# Reading a nanobody interface, edit by edit

A phenylalanine stands on a strand in a site otherwise made of helices and loops. It belongs to the target, a maltose/galactoside acetyltransferase domain-containing protein from Mucorales.

Target sequence: MPTEKEKMLSGETYIPWDEELTADRDRAEVLQNELNEAKTREAQKKAAQRLFGHFGKNSHLRPNFRCDYGYNIFIGDDVDINYDCTFLDVGKVTIGDRTLFGPGVHIYSVNHPLDPEERRKAPVEYGKNVSIGHDVWIGGRVTICPGVSIGNGVTVGAGSLVTKDVPDNVLVVGSPAKIVKSFNKKE

Starting nanobody: QVQLVESGGGLVQAGGSLRLSCAASGFTVDSYLMAWFRRAPGKEREFVAAINWHGGYTYYTDSVKGRFTISRDHAKNTVSLQMNSLRPEDTAVYYCARSILGSGLIEEEDYAYWGQGTRVTVSA

Folding the sequences together gives this model.
Amino acid sequence: MPTEKEKMLSGETYIPWDEELTADRDRAEVLQNELNEAKTREAQKKAAQRLFGHFGKNSHLRPNFRCDYGYNIFIGDDVDINYDCTFLDVGKVTIGDRTLFGPGVHIYSVNHPLDPEERRKAPVEYGKNVSIGHDVWIGGRVTICPGVSIGNGVTVGAGSLVTKDVPDNVLVVGSPAKIVKSFNKKE
Amino acid sequence: QVQLVESGGGLVQAGGSLRLSCAASGFTVDSYLMAWFRRAPGKEREFVAAINWHGGYTYYTDSVKGRFTISRDHAKNTVSLQMNSLRPEDTAVYYCARSILGSGLIEEEDYAYWGQGTRVTVSA
Repeated sequence: MPTEKEKMLSGETYIPWDEELTADRDRAEVLQNELNEAKTREAQKKAAQRLFGHFGKNSHLRPNFRCDYGYNIFIGDDVDINYDCTFLDVGKVTIGDRTLFGPGVHIYSVNHPLDPEERRKAPVEYGKNVSIGHDVWIGGRVTICPGVSIGNGVTVGAGSLVTKDVPDNVLVVGSPAKIVKSFNKKE
Repeated sequence: QVQLVESGGGLVQAGGSLRLSCAASGFTVDSYLMAWFRRAPGKEREFVAAINWHGGYTYYTDSVKGRFTISRDHAKNTVSLQMNSLRPEDTAVYYCARSILGSGLIEEEDYAYWGQGTRVTVSA
């Protein structure tokens, strides 16, 4: 029988009040506090390496970062995460090298049933992975919805709501975000 | 019950190769950060290599990069360390470990479960 953690990691519905998952979230809270209180780059790196599933070279964050588990977040090299970002990582959140985040960016990788009767019948959650490519710039206060893939070389205008996949080398803006420009000259 | 059992150690000449294996029970290796540590005679236990459960990210201490390869096998529920171009300074007891959390940690205290170790001796 798969554990509830194994169900969560596979993207199946699972019971979030499971004892192991509760302990994981409790530990993630402690590590988030250590990360946010770090006074040096070295202290931040150590806390981030303990919190995240992967924390690449020369990456850093500004306080106050928030997440559910931490270990479902995979951050490449040379990534900058500005103030007050929240990555809900019930699903996996993968971020490519040299990607930049403005302040107040929210990534949601968790879903509940839309139908309130279904939510009431069972306390279930499930993850939908979010992936962001390399050399992306996510503007401040952007929200990225569950299951979205953002390609490489993308710019997301501040305040945008990204509800659908974004192809490589475009600028998207708006709520919901729409493609407004292509950077690729070889069309 | 979580158990980790190492095998594959032995005596080998410098320049040779060995493959260590860690059989896991009580959990799935694909759900946790798994690592190898080693303790050389007269020294503290040190990090060698780790592999995480997602994306295939691997981590190596500098002295083994390019020579050692960590991998896992879902079907067998094992973690392996392929050790090539062995040197006398690689002589140690090698331990398999599972982390407390699923993150890329190199510190011994971040690992909750340990095997009993397998001895590797590299002769000049």

All structures and effects on binding here are computed, not measured. Numbering runs sequentially along each chain and follows no antibody scheme.

That phenylalanine, target Phe74, meets the binder's CDR2 loop, while CDR3 reaches target Arg27 and Arg50. Each variant is built on and compared with the best design so far, called the reference.

## 1. L101Y and G102W

Q: In CDR3, binder Leu101 rests against target Arg27, and Gly102 grazes target Phe52 and Tyr71. What do L101Y and G102W do together?

A: The modelled interface deteriorates, and the nanobody has no reliable placement. Adjacent aromatic rings may crowd the loop, though either edit could be responsible.

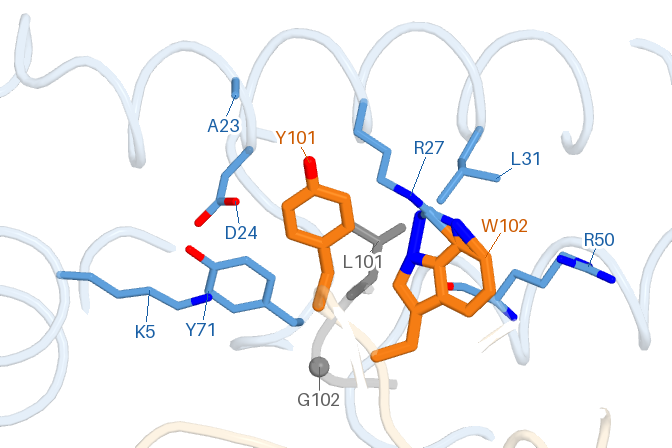
L101Y and G102W near target Arg27 and Tyr71, with old side chains gray, new ones orange and target residues blue. Here and below, any dashes link polar atoms that lie close in one sampled model; a bond that most other predictions lack is treated as absent in the text.

## 2. I106Y

Q: Binder Ile106, in CDR3, makes no lasting contact with the target. How does I106Y fare?

A: It is predicted to bind worse, and its position on the target becomes uncertain. The contacts do not explain why.

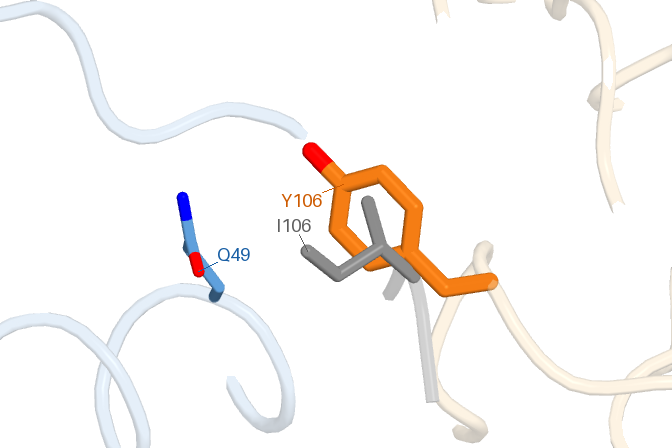
I106Y beside target Gln49.

## 3. N52M and D110Y

Q: Binder Asn52 in CDR2 hydrogen-bonds to the backbone of target Gly53, and Asp110 in CDR3 forms a salt bridge with target Arg50. What follows from N52M with D110Y?

A: Predicted affinity falls, with no dependable arrangement to inspect. Methionine lacks the amide and tyrosine lacks the charge, so losing either polar link could be the cost.

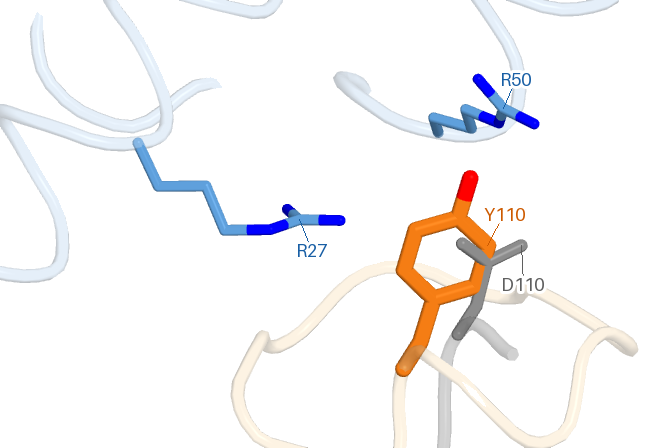
D110Y with target Arg27 and Arg50.

## 4. G102I

Q: Binder Gly102 only brushes target Phe52 and Tyr71. What happens with G102I alone?

A: The edit is expected to hurt, and the pose is left in doubt. Glycine fits tight spaces and permits unusual backbone turns, and a branched isoleucine may interfere with either role.

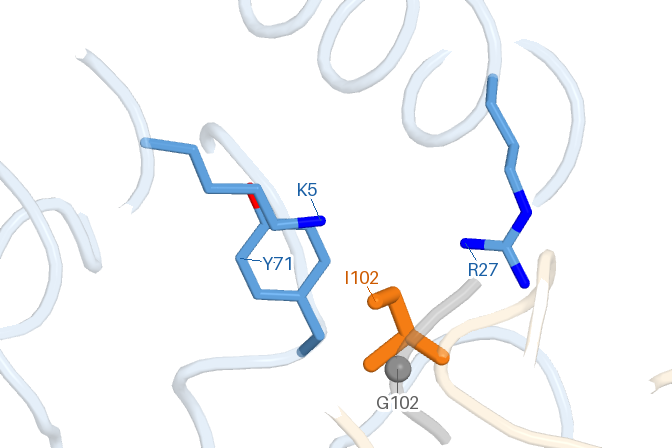
G102I among target Lys5, Arg27 and Tyr71.

## 5. Y32R and S103Y

Q: Binder Tyr32 in CDR1 lies against target Lys5 and hydrogen-bonds to target Glu20, while Ser103 in CDR3 bonds to the backbone of target Gln49. What of Y32R with S103Y?

A: This variant is predicted to bind worse and cannot be placed with confidence. Arginine might be repelled by target Lys5, or tyrosine might be too large to approach the backbone as serine does.

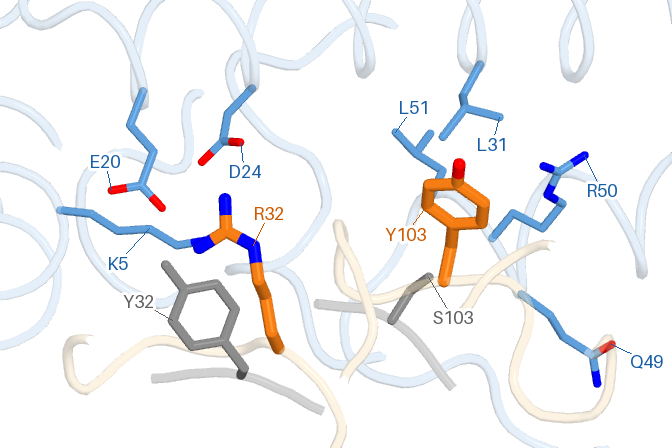
Y32R and S103Y, laid onto the reference's pose, near target Lys5, Glu20 and Gln49.

## 6. S103E

Q: Binder Ser103 has that hydrogen bond to the backbone of target Gln49. How does S103E compare?

A: The modelled interface deteriorates, leaving the new contacts unclear. A longer, charged side chain probably fits poorly so near the target's backbone, and glutamate cannot donate a hydrogen bond as a hydroxyl can.

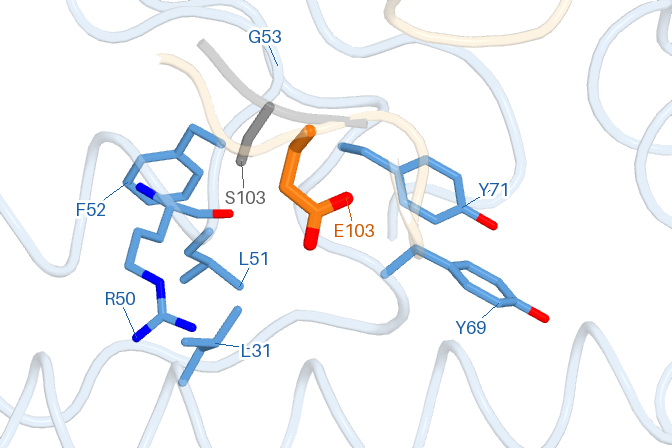
S103E beside target Arg50, Leu51, Phe52 and Tyr71.

## 7. L33A and N52T

Q: Binder Leu33 in CDR1 has no persistent target contact, and Asn52 bonds to the backbone of target Gly53. What comes of L33A with N52T?

A: Predicted affinity rises, and both edits enter the reference. Ala33 still has no steady partner and Thr52 only skims target Gly53 and Phe74, but binder Trp53 gains a hydrogen bond to the backbone of target Tyr71. The edits may let CDR2 settle differently, although their contributions cannot be separated.

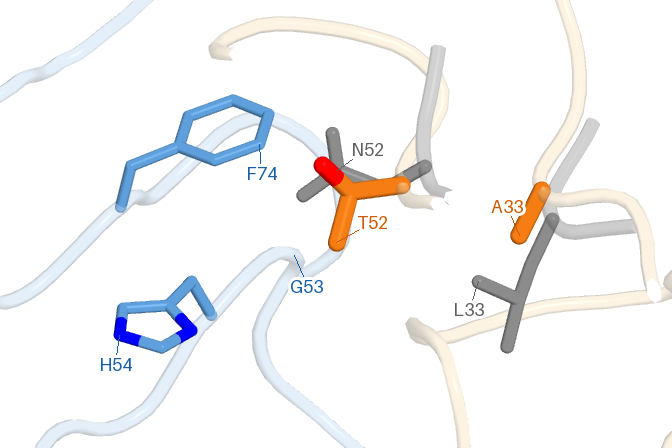
L33A and N52T with target Gly53, His54 and Phe74.

## 8. Y59P

Q: Binder Tyr59 in CDR2 both leans on target His54 and hydrogen-bonds to it. What does Y59P do?

A: Predicted affinity falls sharply, and no trustworthy pose emerges. Proline offers neither an aromatic ring nor a hydroxyl, and it may also distort the local backbone.

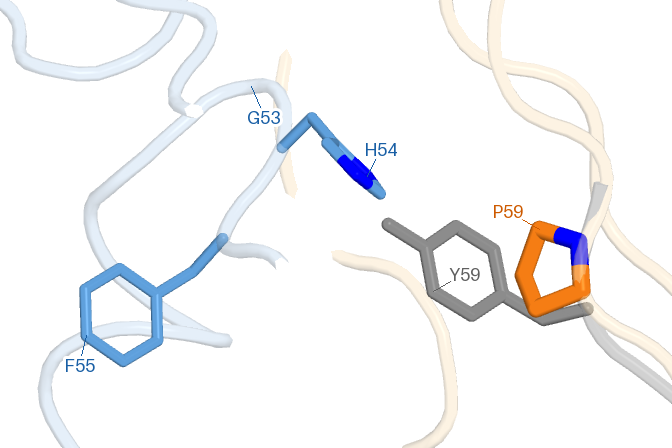
Y59P near target Gly53, His54 and Phe55.

## 9. L101W and S103D

Q: In the current reference, binder Leu101 contacts target Asp24 and Arg27, and Ser103 bonds to the backbone of target Phe52. Where do L101W and S103D lead?

A: The pair is expected to hurt badly, and the docking is unresolved. Bulk at 101 or an acid at 103 could be responsible, as both echo earlier variants.

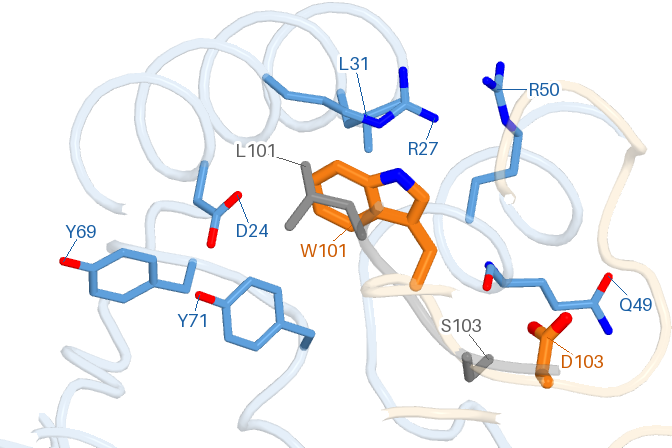
L101W and S103D among target Asp24, Arg27, Arg50 and Tyr71.

## 10. Y57K and L105F

Q: Binder Tyr57 in CDR2 sits against target His54 and Phe74, and Leu105 in CDR3 against target Arg50. How do Y57K and L105F perform?

A: The variant is predicted to bind far worse, with its placement uncertain. Lysine may be a poor substitute for a flat ring between target rings, though the bulkier Phe105 could also contribute.

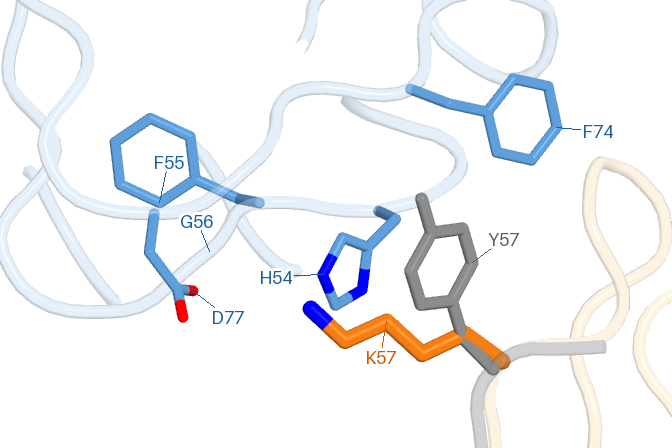
Y57K, laid onto the reference's pose, near target His54 and Phe74.

## 11. L101S

Q: Binder Leu101 presses against target Asp24 and Arg27. What is the effect of L101S?

A: The modelled interface improves greatly, and this variant becomes the reference. Ser101 hydrogen-bonds to target Arg27 and nestles against target Tyr71, although a backbone hydrogen bond from binder Thr28 to target Glu6 disappears. A small hydroxyl group probably suits this charged patch better than a greasy leucine.

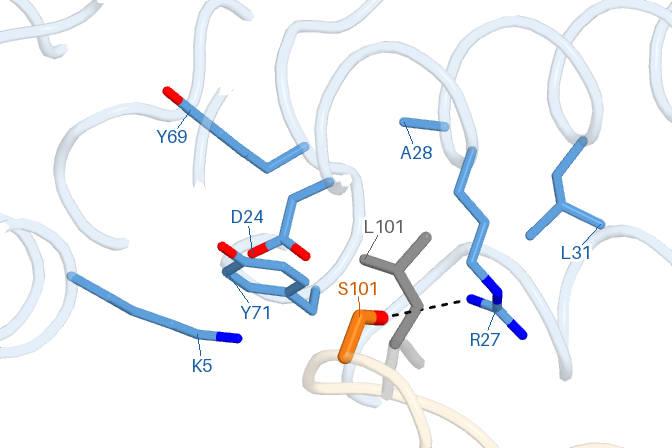
L101S with target Asp24, Arg27 and Tyr71.

## 12. H54D

Q: The binder's own His54, in CDR2, touches target Phe74 and Lys92. What does H54D change?

A: It is predicted to bind better, so the edit is carried forward. Asp54 keeps both contacts and adds a salt bridge to target Lys92. That pairing of opposite charges is the likely source of the gain.

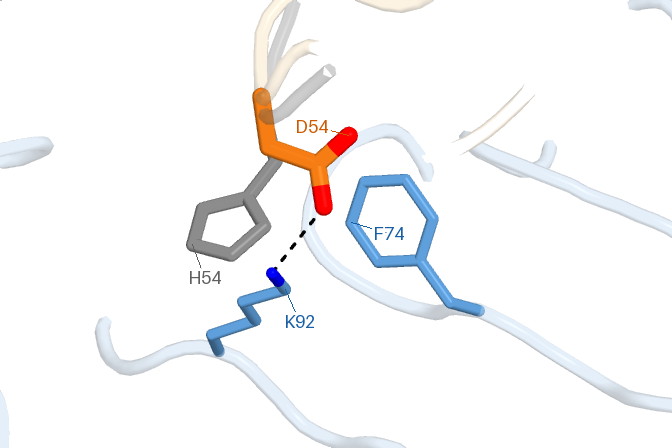
H54D beside target Phe74 and Lys92.

## 13. Y32W and Y59N

Q: Binder Tyr32 engages target Lys5 and Glu20, and Tyr59 engages target His54, each through packing and hydrogen bonding. What happens with Y32W and Y59N?

A: Predicted affinity falls steeply. Trp32 scarcely reaches the old partners, and Asn59 holds no steady contact. Binder Ser101 comes off target Tyr71, binder Glu109 stops packing against target Arg50, and binder Ser103 trades a backbone partner, target Leu51, for Phe52. Losing either tyrosine may unsettle how the whole nanobody sits.

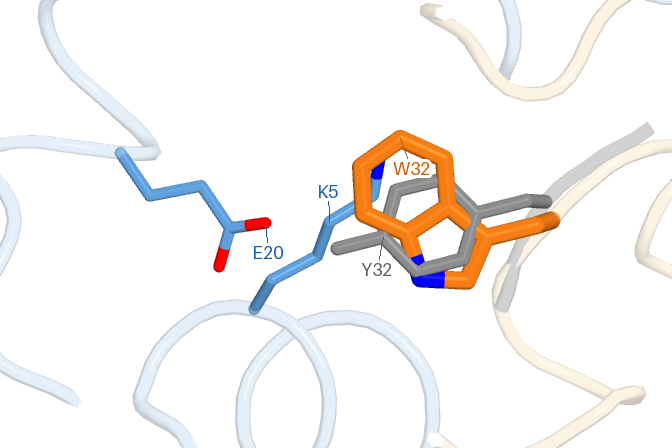
Y32W with target Lys5 and Glu20.

## 14. S101G and D110N

Q: Binder Ser101 bonds to target Arg27 and touches target Tyr71, while Asp110 forms salt bridges with target Arg27 and Arg50. What about S101G with D110N?

A: The modelled interface deteriorates. Both new residues make only glancing contact, without the hydrogen bond or the salt bridges. Binder Ser103 swaps its bond to the backbone of target Arg50 for one to Phe52, and binder Leu105 meets target Gln49. A looser hold on the arginines is a plausible cause, and either edit could supply it.

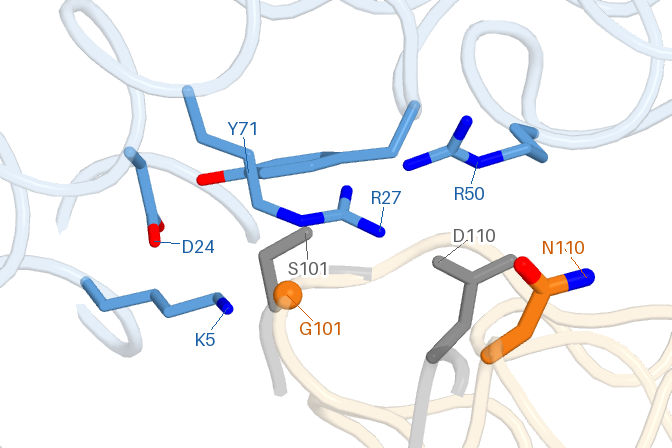
S101G and D110N near target Arg27, Arg50 and Tyr71.

## 15. Y57H and L105Q

Q: Binder Tyr57 lies against target His54 and Phe74, while Leu105 now only grazes target Gln49 and Gly53. What do Y57H and L105Q bring?

A: Predicted affinity is about level, and the reference stands. His57 keeps the tyrosine's partners, and Gln105 rests on target Gln49. Set beside variant 10, this suggests that a ring matters at 57, though both variants also alter 105.

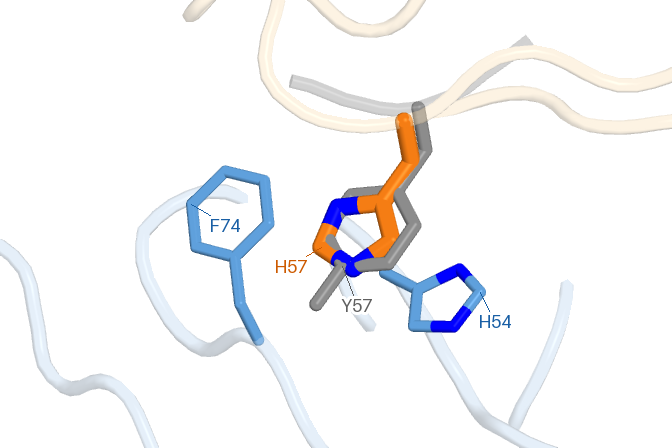
Y57H beside target His54 and Phe74.

## 16. T52S

Q: Binder Thr52 now sits against target Phe74. How does T52S fare?

A: The modelled interface holds roughly steady, and the edit is not kept. Ser52 only brushes target Gly53 and Phe74, while binder Ser103 gains a hydrogen bond to target Arg27. Threonine's methyl group appears dispensable.

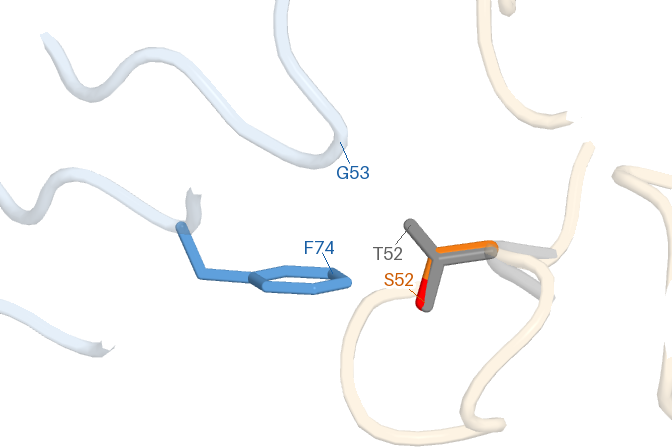
T52S with target Gly53 and Phe74.

## 17. G56D

Q: Binder Gly56 in CDR2 has no regular partner on the target. What results from G56D?

A: The variant is predicted to bind about as well, so the reference is unchanged. Asp56 forms a salt bridge with target Lys92, and binder Trp53 gains contact with target Asn72. Because binder Asp54 already pairs with that lysine, another acid may have little to add.

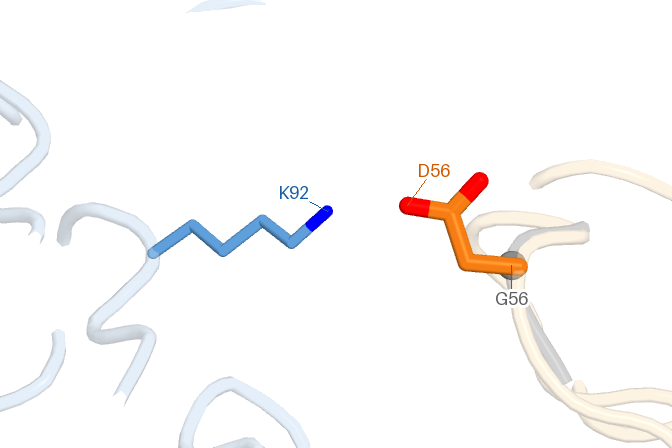
G56D beside target Lys92.

## What the target asks of a binder

The best design overall is variant 12, which carries L33A, N52T, H54D and L101S and is predicted to bind far better than the start.

Final sequence: QVQLVESGGGLVQAGGSLRLSCAASGFTVDSYAMAWFRRAPGKEREFVAAITWDGGYTYYTDSVKGRFTISRDHAKNTVSLQMNSLRPEDTAVYYCARSISGSGLIEEEDYAYWGQGTRVTVSA

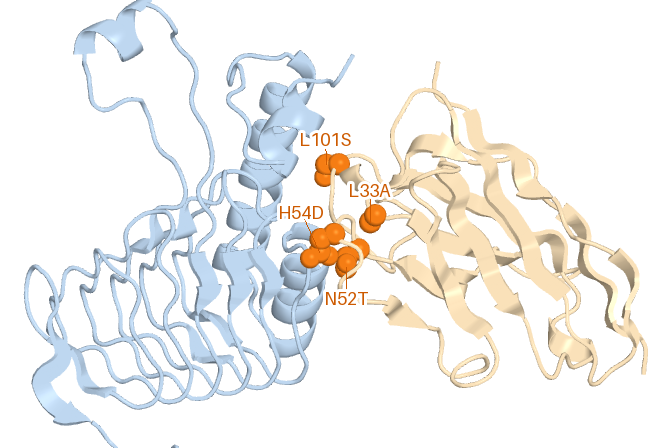
The final complex, with the target pale blue, the binder pale orange and side chains that differ from the start as orange spheres.

Around target Arg27 and Arg50, the predictions favor small polar residues and acids in CDR3. Serine at 101 is the clearest case, since it is tested alone. Binder Asp110 forms salt bridges with both arginines, supported by Glu109 at target Arg50. Binder Gly102 and Ser103 seem best left small, with the serine bonding to the target's backbone.

Around target Phe74 and His54, they favor rings in CDR2: Trp53, which no variant edits, Tyr59, and tyrosine or histidine at 57. Threonine or serine serves at 52, and aspartate at 54 complements target Lys92. In CDR1, Tyr32 spans target Lys5 and Glu20.

The predictions discourage bulk at binder positions 101 to 103, an acid at 103, tyrosine at 106, and replacement of Tyr32, Tyr59 or Asp110, although several of these warnings rest on paired edits. They also give no clear reward for a further acid aimed at target Lys92 once that lysine has a partner.